Biochemist: The target is a YbaB/EbfC family DNA-binding protein from Mycolicibacterium, possibly just one domain of it, and the binder is a nanobody.

Target: MDGVYDYPGHEVEEVADDGFGAIDGEGEPEDEEQIPVVQVINPPGTVTVTAYLNGSVAQVELDPKVTMLTEAQLADEIRFVAGVAAKRATAVVHVGTVNMLVEQGMDFREARDFVGTNMPFATPEQAGEADRALIARHSER

Starting nanobody: QVQLVETGGGLVQPGGSLRLSCTASGFTFRNSIMTWYRQAPGKQRELVAVIIIFFDATNYTDSVRGRFTISRDNTKNMVYLQMNSLKPEDTAVYYCNVFNTDSWGQGTQVTVSS

Co-folded model of the target and the binder:
Amino acid sequence: MDGVYDYPGHEVEEVADDGFGAIDGEGEPEDEEQIPVVQVINPPGTVTVTAYLNGSVAQVELDPKVTMLTEAQLADEIRFVAGVAAKRATAVVHVGTVNMLVEQGMDFREARDFVGTNMPFATPEQAGEADRALIARHSER
Amino acid sequence: QVQLVETGGGLVQPGGSLRLSCTASGFTFRNSIMTWYRQAPGKQRELVAVIIIFFDATNYTDSVRGRFTISRDNTKNMVYLQMNSLKPEDTAVYYCNVFNTDSWGQGTQVTVSS
């Protein structure tokens, strides 16, 4: 878990459709670019949010057991999980950007400060805090 | 050697639109962070928009958010600034820059006359 939020020198994967062979042989090509995502599931497994790397929600999936929640509780849980997903997703971009700048010779602290000041990204520390808060929300007291 | 050329400035009326272009060379474009700054007479140069080319991730200063859009063309190594709903306070010389370099072009003048 801690290793996910370090600065490991990895890049976001993109999946292209160029491996599908004759996809472009048809009139409307299926050359849709694959967009990297992050998926967060709450501890009960009842709410799953998939977020794009800019933090916006791509998909929300609900397990039928969410009917044990009131409407207000469900709305709050979805909002909470989506917030965690956004922080984890943008933290990937934060780490990737800092690593890219350091590889070009920039000082690590300068790179980290630039990204933190100028981009709407969660830091790795903030994403870790969000993960822990999600767990604590479901194992309170 | 980093080289930056800004084009597309001009004189427009309030509410009008302009599209600025930045041609960039001398660095690995895909791995760069590109920015637009502006400077009005007697004022400090201020950040307007930023794009992390690799991730296509953008941000804007609050005064232009929702009116300006930064974008890139990886094929041409170009960055654009689409400016809509222009206001007199947007009048300035606009510069593009590669973050973590001290290389600046001559800029392009945008004048929004009231």
């Amino acid at each position: 878990m801690d290793g996910v939020y370090d600065y490991p020198g990895h890049e976001v994967e993109e999946v292209a459709d160029d491996g599908f062979g004759a996809i472009d042989g048809e009139g409307e090509p299926e050359d849709e670019e694959q967009i990297p995502v992050v998926q967060v599931i709450n501890p009960p497994g009842t709410v799953t949010v998939t977020a794009y790397l800019n933090g916006s929600v791509a998909q929300v999936e609900l397990d039928p057991k969410v009917t044990m929640l009131t409407e207000a509780q469900l709305a709050d849980e979805i909002r909470f999980v989506a917030g965690v997903a956004a922080k984890r997703a943008t933290a990937v971009v934060h780490v990737g950007t800092v690593n890219m700048l350091v590889e070009q010779g920039m000082d690590f602290r300068e790179a980290r400060d630039f990204v933190g000041t100028n981009m709407p990204f969660a830091t790795p520390e903030q994403a870790g805090e969000a993960d822990r808060a999600l767990i604590a929300r479901h194992s309170e007291r | 050697q980093v080289q930056l050329v800004e084009t597309g400035g001009g004189l427009v009326q309030p509410g009008g639109s302009l599209r600025l272009s930045c041609t960039a060379s001398g660095f690995t474009f895909r791995n760069s962070i590109m920015t637009w700054y502006r400077q009005a007479p007697g004022k400090q140069r201020e950040l307007v928009a930023v794009i992390i080319i690799f991730f296509d991730a953008t941000n804007y200063t609050d005064s232009v958010r929702g009116r300006f859009t930064i974008s890139r063309d990886n094929t041409k190594n170009m960055v654009y600034l689409q400016m809509n709903s222009l206001k007199p306070e947007d009048t300035a010389v606009y510069y593009c820059n590669v973050f973590n370099t001290d290389s600046w072009g001559q800029g392009t003048q945008v004048t929004v006359s009231s």

Where do they meet?

Structural biologist: On a largely hydrophobic surface, where the target's helical Val93, Thr97, Met100, Leu101 and Phe114 join loop residues Leu53, Met106, Met119 and Phe121. Numbering is sequential along each chain, not by an antibody scheme. All structures and binding effects here are computed, not measured. Each round edits the parent, the best design so far.

Biochemist: What does I33T+V50P+F55L do, across CDR1 and CDR2?

Structural biologist: It scores far below the parent, with no reliable pose. In the parent, binder Ile33 meets target Leu101 and Phe114, binder Val50 meets target Met119, and binder Phe55 covers target Leu53, Val93 and Gly96. Added polarity, a backbone-constraining proline or the lost ring could each be responsible.

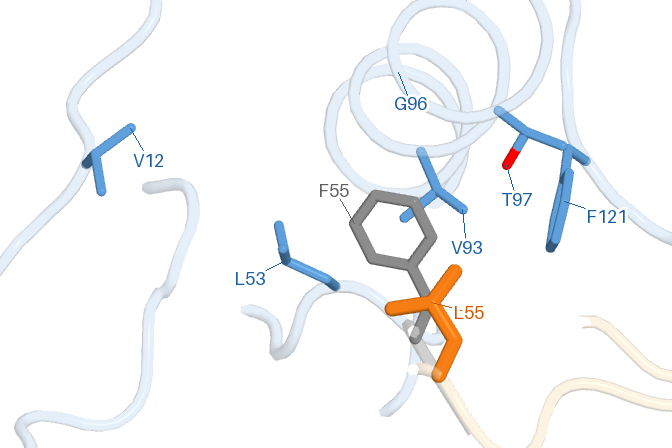
F55L near target Leu53, Val93 and Gly96, with the old side chain gray, the new one orange and target residues blue. These views use one predicted model apiece and draw its polar contacts as dashes; only those that persist from model to model count as bonds in the text.

Biochemist: And I33F+N59L?

Structural biologist: That is a much poorer predicted binder, and its placement is uncertain. The binder's Asn59, in CDR2, hydrogen-bonds to the backbone of target Asn118 and rests against Met119 and Pro120. Leucine's side chain cannot make that bond, though the bulkier residue at binder position 33 may also matter.

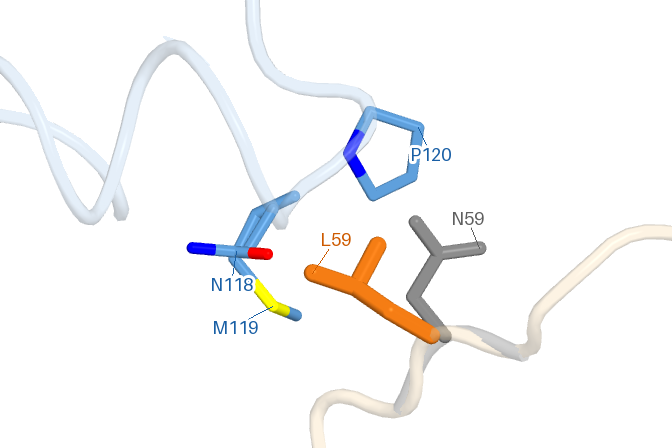
N59L laid onto the parent's pose, by target Asn118, Met119 and Pro120.

Biochemist: How does F55I+T58Y fare, both in CDR2?

Structural biologist: It scores below the parent. Binder Ile55 keeps target Val93 and reaches Phe121, but gives up Leu53 and Gly96. Binder Tyr58, like the threonine, only grazes target Met119 and Pro120. The pose shifts, and target Met100 exchanges binder Asn31 for Phe54. Isoleucine may cover the patch less well than a flat ring.

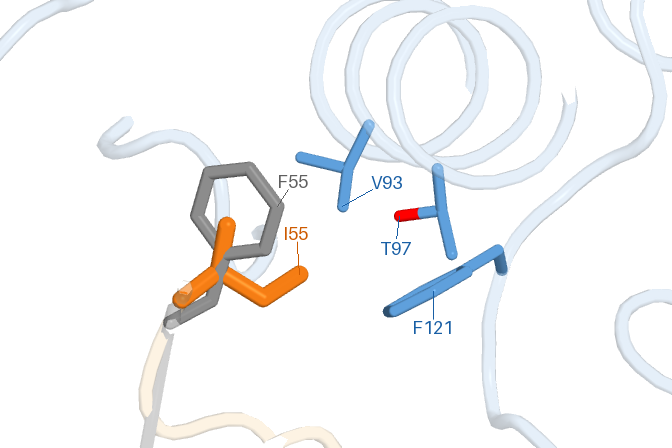
F55I near target Val93, Thr97 and Phe121, with the old binder laid onto the new pose.

Biochemist: What about N59K alone?

Structural biologist: It is predicted to be severely damaging, leaving no dependable pose. Lysine can donate hydrogen bonds, but it is longer and charged. I infer that the backbone of target Asn118 suits asparagine's short, neutral amide.

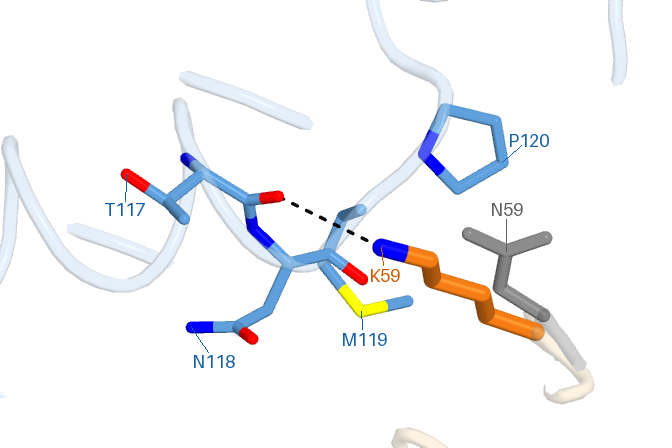
N59K beside target Thr117, Asn118, Met119 and Pro120.

Biochemist: What happens with N31D+F55Y+F99D, an edit in each CDR?

Structural biologist: The variant scores far below the parent and cannot be placed with confidence. Binder Asn31 normally touches target Met100 and makes a backbone hydrogen bond to Gln104, while binder Phe99 lies against target Leu101, Met106 and Phe114. A short, charged aspartate seems ill suited to that greasy trio, but the other aspartate and the added hydroxyl remain suspects.

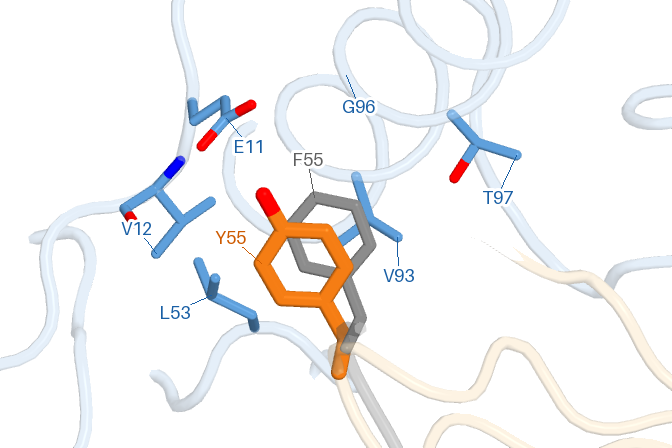
F55Y laid onto the parent's pose, near target Leu53, Val93 and Gly96.

Biochemist: And N31D+F54Y+A57F?

Structural biologist: It is a poorer predicted binder. In CDR2, binder Ala57 touches only target Phe121, whereas Phe57 adds Leu53, Asn54 and Val93. Binder Tyr54 skims target Met100, as the phenylalanine does. Binder Asp31 retains the backbone bond to target Gln104 but loses Met100. That loss or the new charge may outweigh the extra packing, unless the large ring is itself a strain.

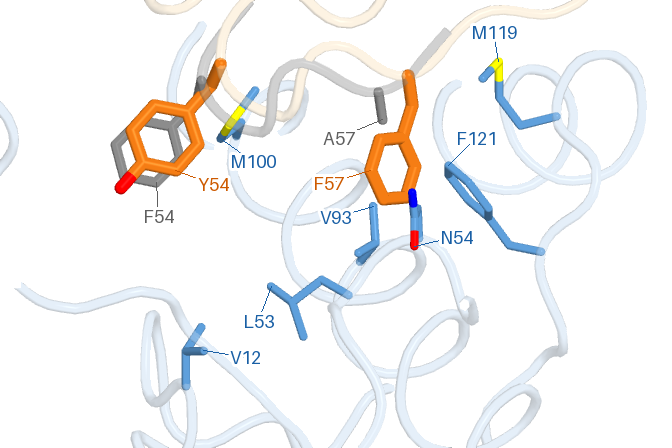
A57F and F54Y among target Leu53, Asn54, Val93, Met100 and Phe121.

Biochemist: Where does F54Y+N59I land?

Structural biologist: Far below the parent's score, without a trustworthy pose. Binder position 54 makes little contact in the parent, so I suspect the isoleucine, which removes the side-chain bond to target Asn118. That fits the other replacements of binder Asn59.

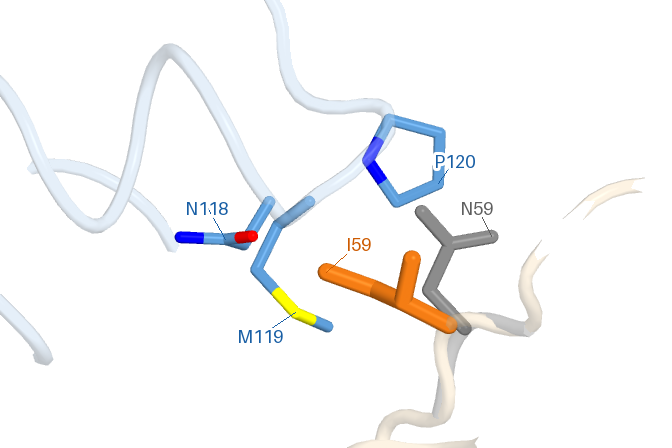
N59I laid onto the parent's pose, next to target Asn118, Met119 and Pro120.

Biochemist: What comes of F55V+A57L?

Structural biologist: The pair is predicted to be very damaging, and the pose is unresolved. It shrinks the binder side chain over target Leu53, Val93 and Gly96 while enlarging the one beside Phe121. Their effects cannot be separated here.

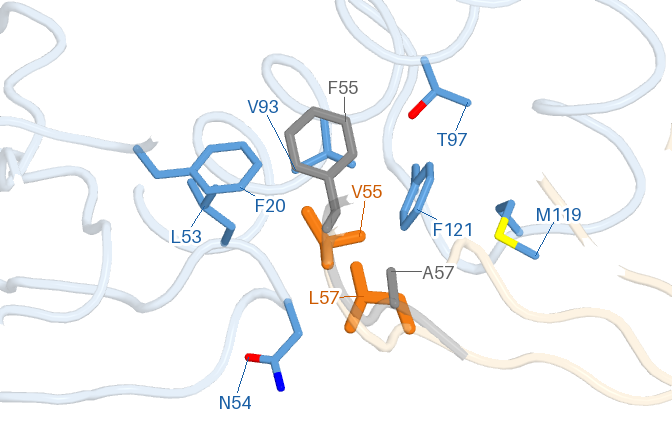
F55V and A57L near target Leu53, Val93 and Phe121.

Biochemist: Then F55V by itself?

Structural biologist: It too is a much poorer predicted binder with no convincing pose, so this edit suffices for a large loss. Target Gly96 has no side chain, and probably leaves a flat spot on the helix that a ring covers and valine cannot reach.

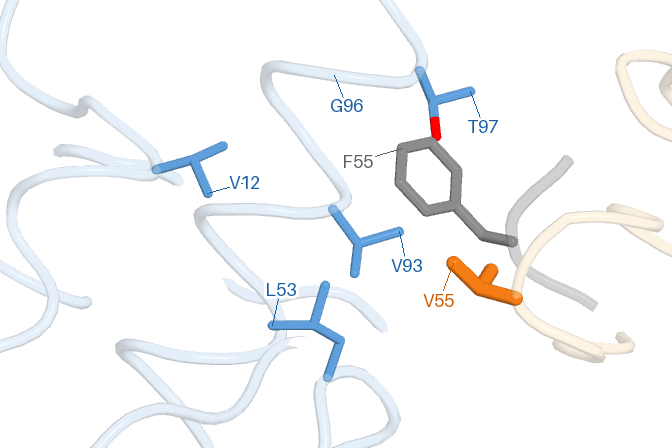
F55V facing target Leu53, Val93, Gly96 and Thr97.

Biochemist: How about F54N+F55L+T58E?

Structural biologist: That scores far below the parent, again with uncertain placement. Binder positions 54 and 58 are peripheral in the parent, so losing the Phe55 ring from target Leu53, Val93 and Gly96 is the likeliest cause. The new amide and acid could contribute.

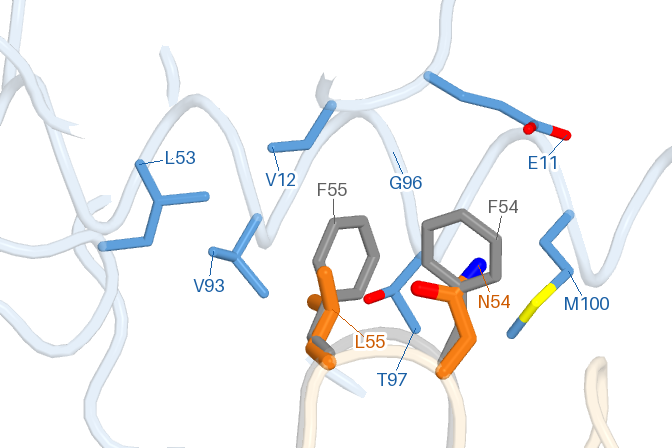
F55L and F54N laid onto the parent's pose, near target Leu53, Val93 and Met100.

Biochemist: And N31D+I33L+F99Y?

Structural biologist: They are predicted to be highly damaging, and no credible pose emerges. Leucine changes the branching and tyrosine adds a hydroxyl, both where the binder meets target Leu101 and Phe114. Every design with binder Asp31 has fallen behind, but always with other edits present.

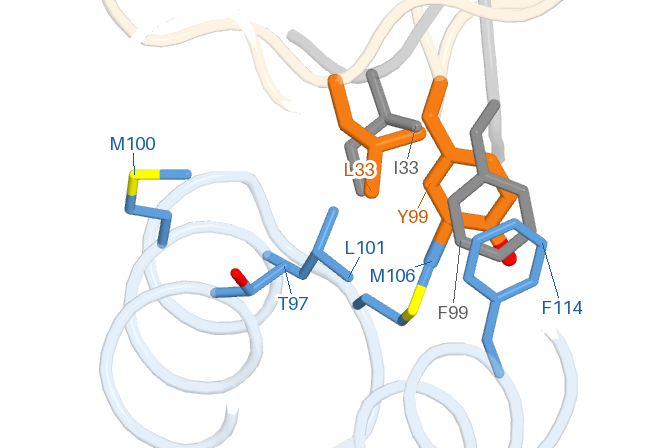
F99Y and I33L by target Leu101, Met106 and Phe114.

Biochemist: What does N31R+A57I+F99K give?

Structural biologist: A far better predicted binder, which becomes the parent. Binder Arg31 keeps the contacts with target Met100 and Gln104 and adds a salt bridge to Glu103, an acid that might also explain aspartate's record. Binder Ile57 extends from target Phe121 to Leu53, Asn54 and Val93. Binder Lys99 still meets target Leu101, Met106 and Phe114, presumably through its hydrocarbon stem.

The pose shifts too, bringing binder Phe54 and Phe55 against target Met100, and binder Ile33 against target Thr97. No single edit can take the credit.

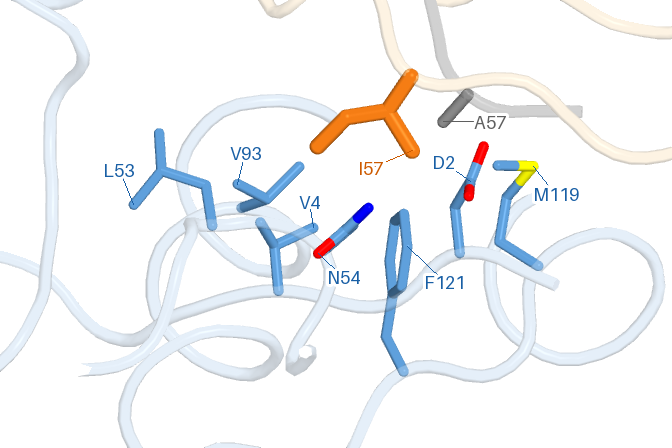
A57I among target Leu53, Asn54, Val93 and Phe121.

Biochemist: On that parent, what does F55M do?

Structural biologist: It scores far lower. Binder Met55 holds target Leu53 and Val93 but loses Gly96 and Met100. The pose moves, and although binder Ile57 gains target Met119 and Pro120, binder Arg31 loses its salt bridge. The rigid ring seems to position the nanobody in a way a flexible chain does not.

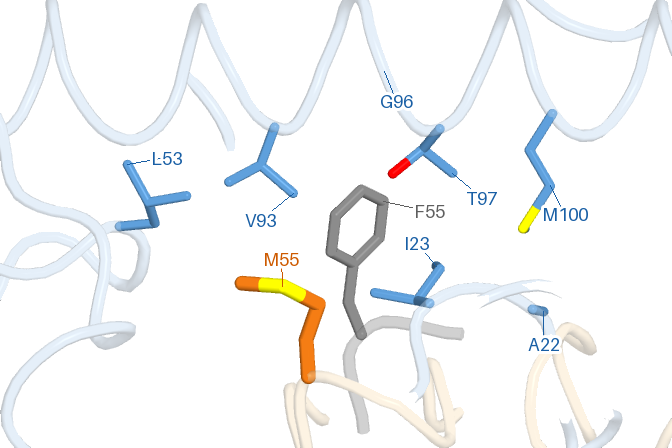
F55M near target Leu53, Val93, Gly96 and Met100.

Biochemist: And R31N+I33F+K99S?

Structural biologist: It is a much poorer predicted binder. Binder Asn31 forfeits the bridge to target Glu103, and binder Ser99 only brushes target Leu101, Gln104 and Met106. Binder Phe33 adds target Val115 and Met119, but the pose shifts and binder Phe55 leaves target Gly96. Evidently the added contacts do not compensate, and the new ring may itself crowd the site.

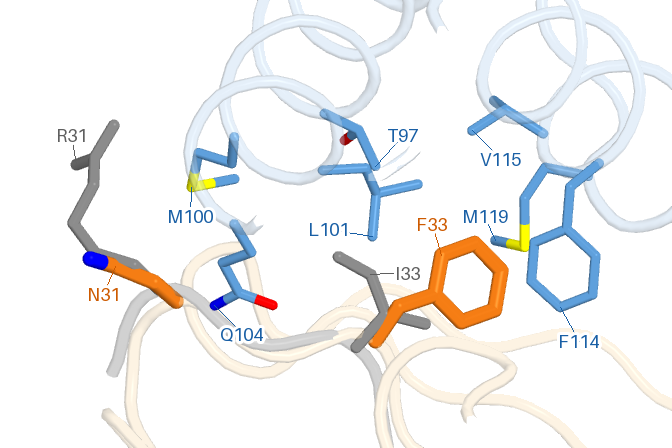
I33F and R31N with target Met100, Leu101, Gln104, Phe114 and Met119.

Biochemist: What about I33V alone?

Structural biologist: It is predicted to be advantageous and is carried forward. Binder Val33 keeps target Leu101 while letting go of Thr97 and Phe114, so the contacts do not explain the gain. Perhaps a compact, nonpolar side chain sits more easily here.

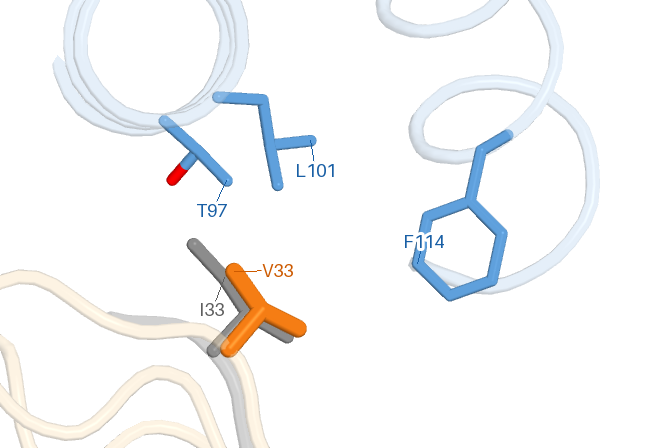
I33V beside target Thr97, Leu101 and Phe114.

Biochemist: How does I52L+N100G compare, in CDR2 and CDR3?

Structural biologist: It scores above the parent and replaces it. Binder Leu52 meets the same target residues as isoleucine: Thr97, Met119 and Phe121. Binder Gly100 gives up asparagine's packing with target Met106 and its hydrogen bond to the backbone of Gln104, yet binder Val98 and Thr101 now settle against that glutamine. Glycine may let the loop approach, or leucine may fit better.

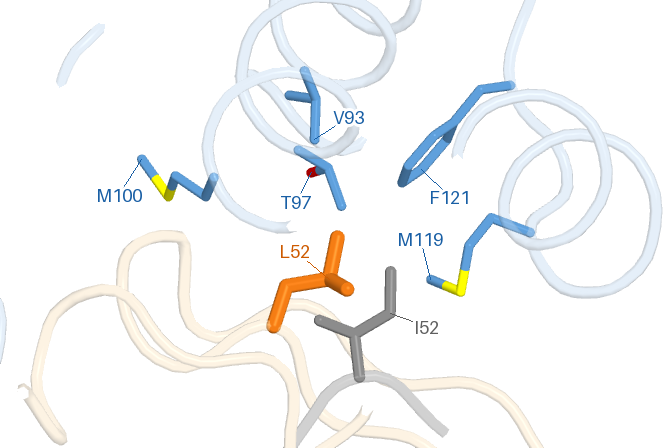
I52L near target Thr97, Met119 and Phe121.

Biochemist: And F54M?

Structural biologist: It is predicted to be damaging, so the parent stays. Binder Phe54 now lies against target Val15 and Met100, whereas methionine contacts Phe20 instead. Binder Phe55 also gains target Phe20 but loses Gly96 and Met100. The adjacent rings may support each other on the helix.

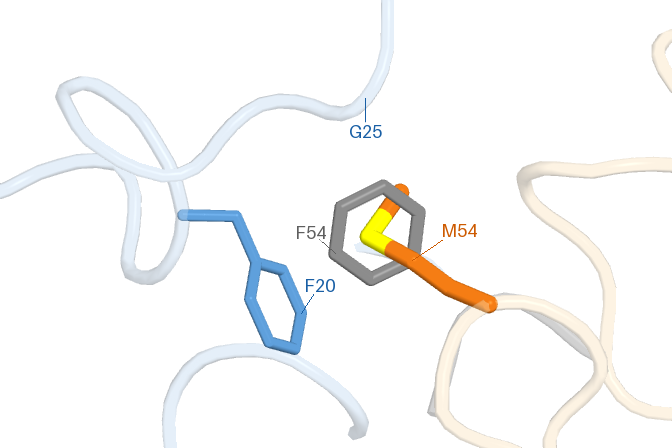
F54M near target Phe20 and Gly25, with the old binder laid onto the new pose.

Biochemist: Which design is best overall?

Structural biologist: The one carrying N31R+I33V+I52L+A57I+F99K+N100G. It is a far better predicted binder than the start, with a confidently modelled interface.

Its sequence: QVQLVETGGGLVQPGGSLRLSCTASGFTFRRSVMTWYRQAPGKQRELVAVILIFFDITNYTDSVRGRFTISRDNTKNMVYLQMNSLKPEDTAVYYCNVKGTDSWGQGTQVTVSS

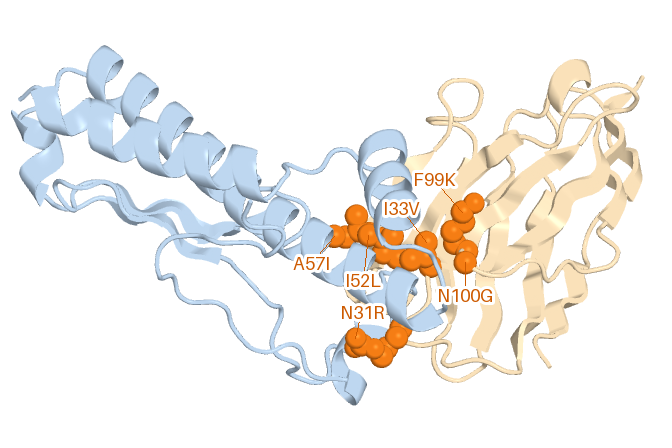
The whole final complex, target pale blue and binder pale orange, with side chains that differ from the start as orange spheres.

Biochemist: So what does this target want from a binder?

Structural biologist: The predictions favor a hydrophobic CDR2 with a polar anchor. The clearest preferences are binder Phe55, over target Leu53, Val93, Gly96 and Met100, and binder Asn59, bonded to the backbone of target Asn118. They also favor a ring at binder position 54 and a small nonpolar residue at 33, facing target Leu101.

Other choices have support only in combination: binder Arg31 reaching target Glu103, aliphatic binder Leu52 and Ile57 around target Phe121, long binder Lys99 across target Leu101, Met106 and Phe114, and glycine at binder position 100.

In the binder, the predictions argue against replacing Phe55 or Asn59 and, less firmly, against an acid at 31, bulk at 33 or a short polar side chain at 99.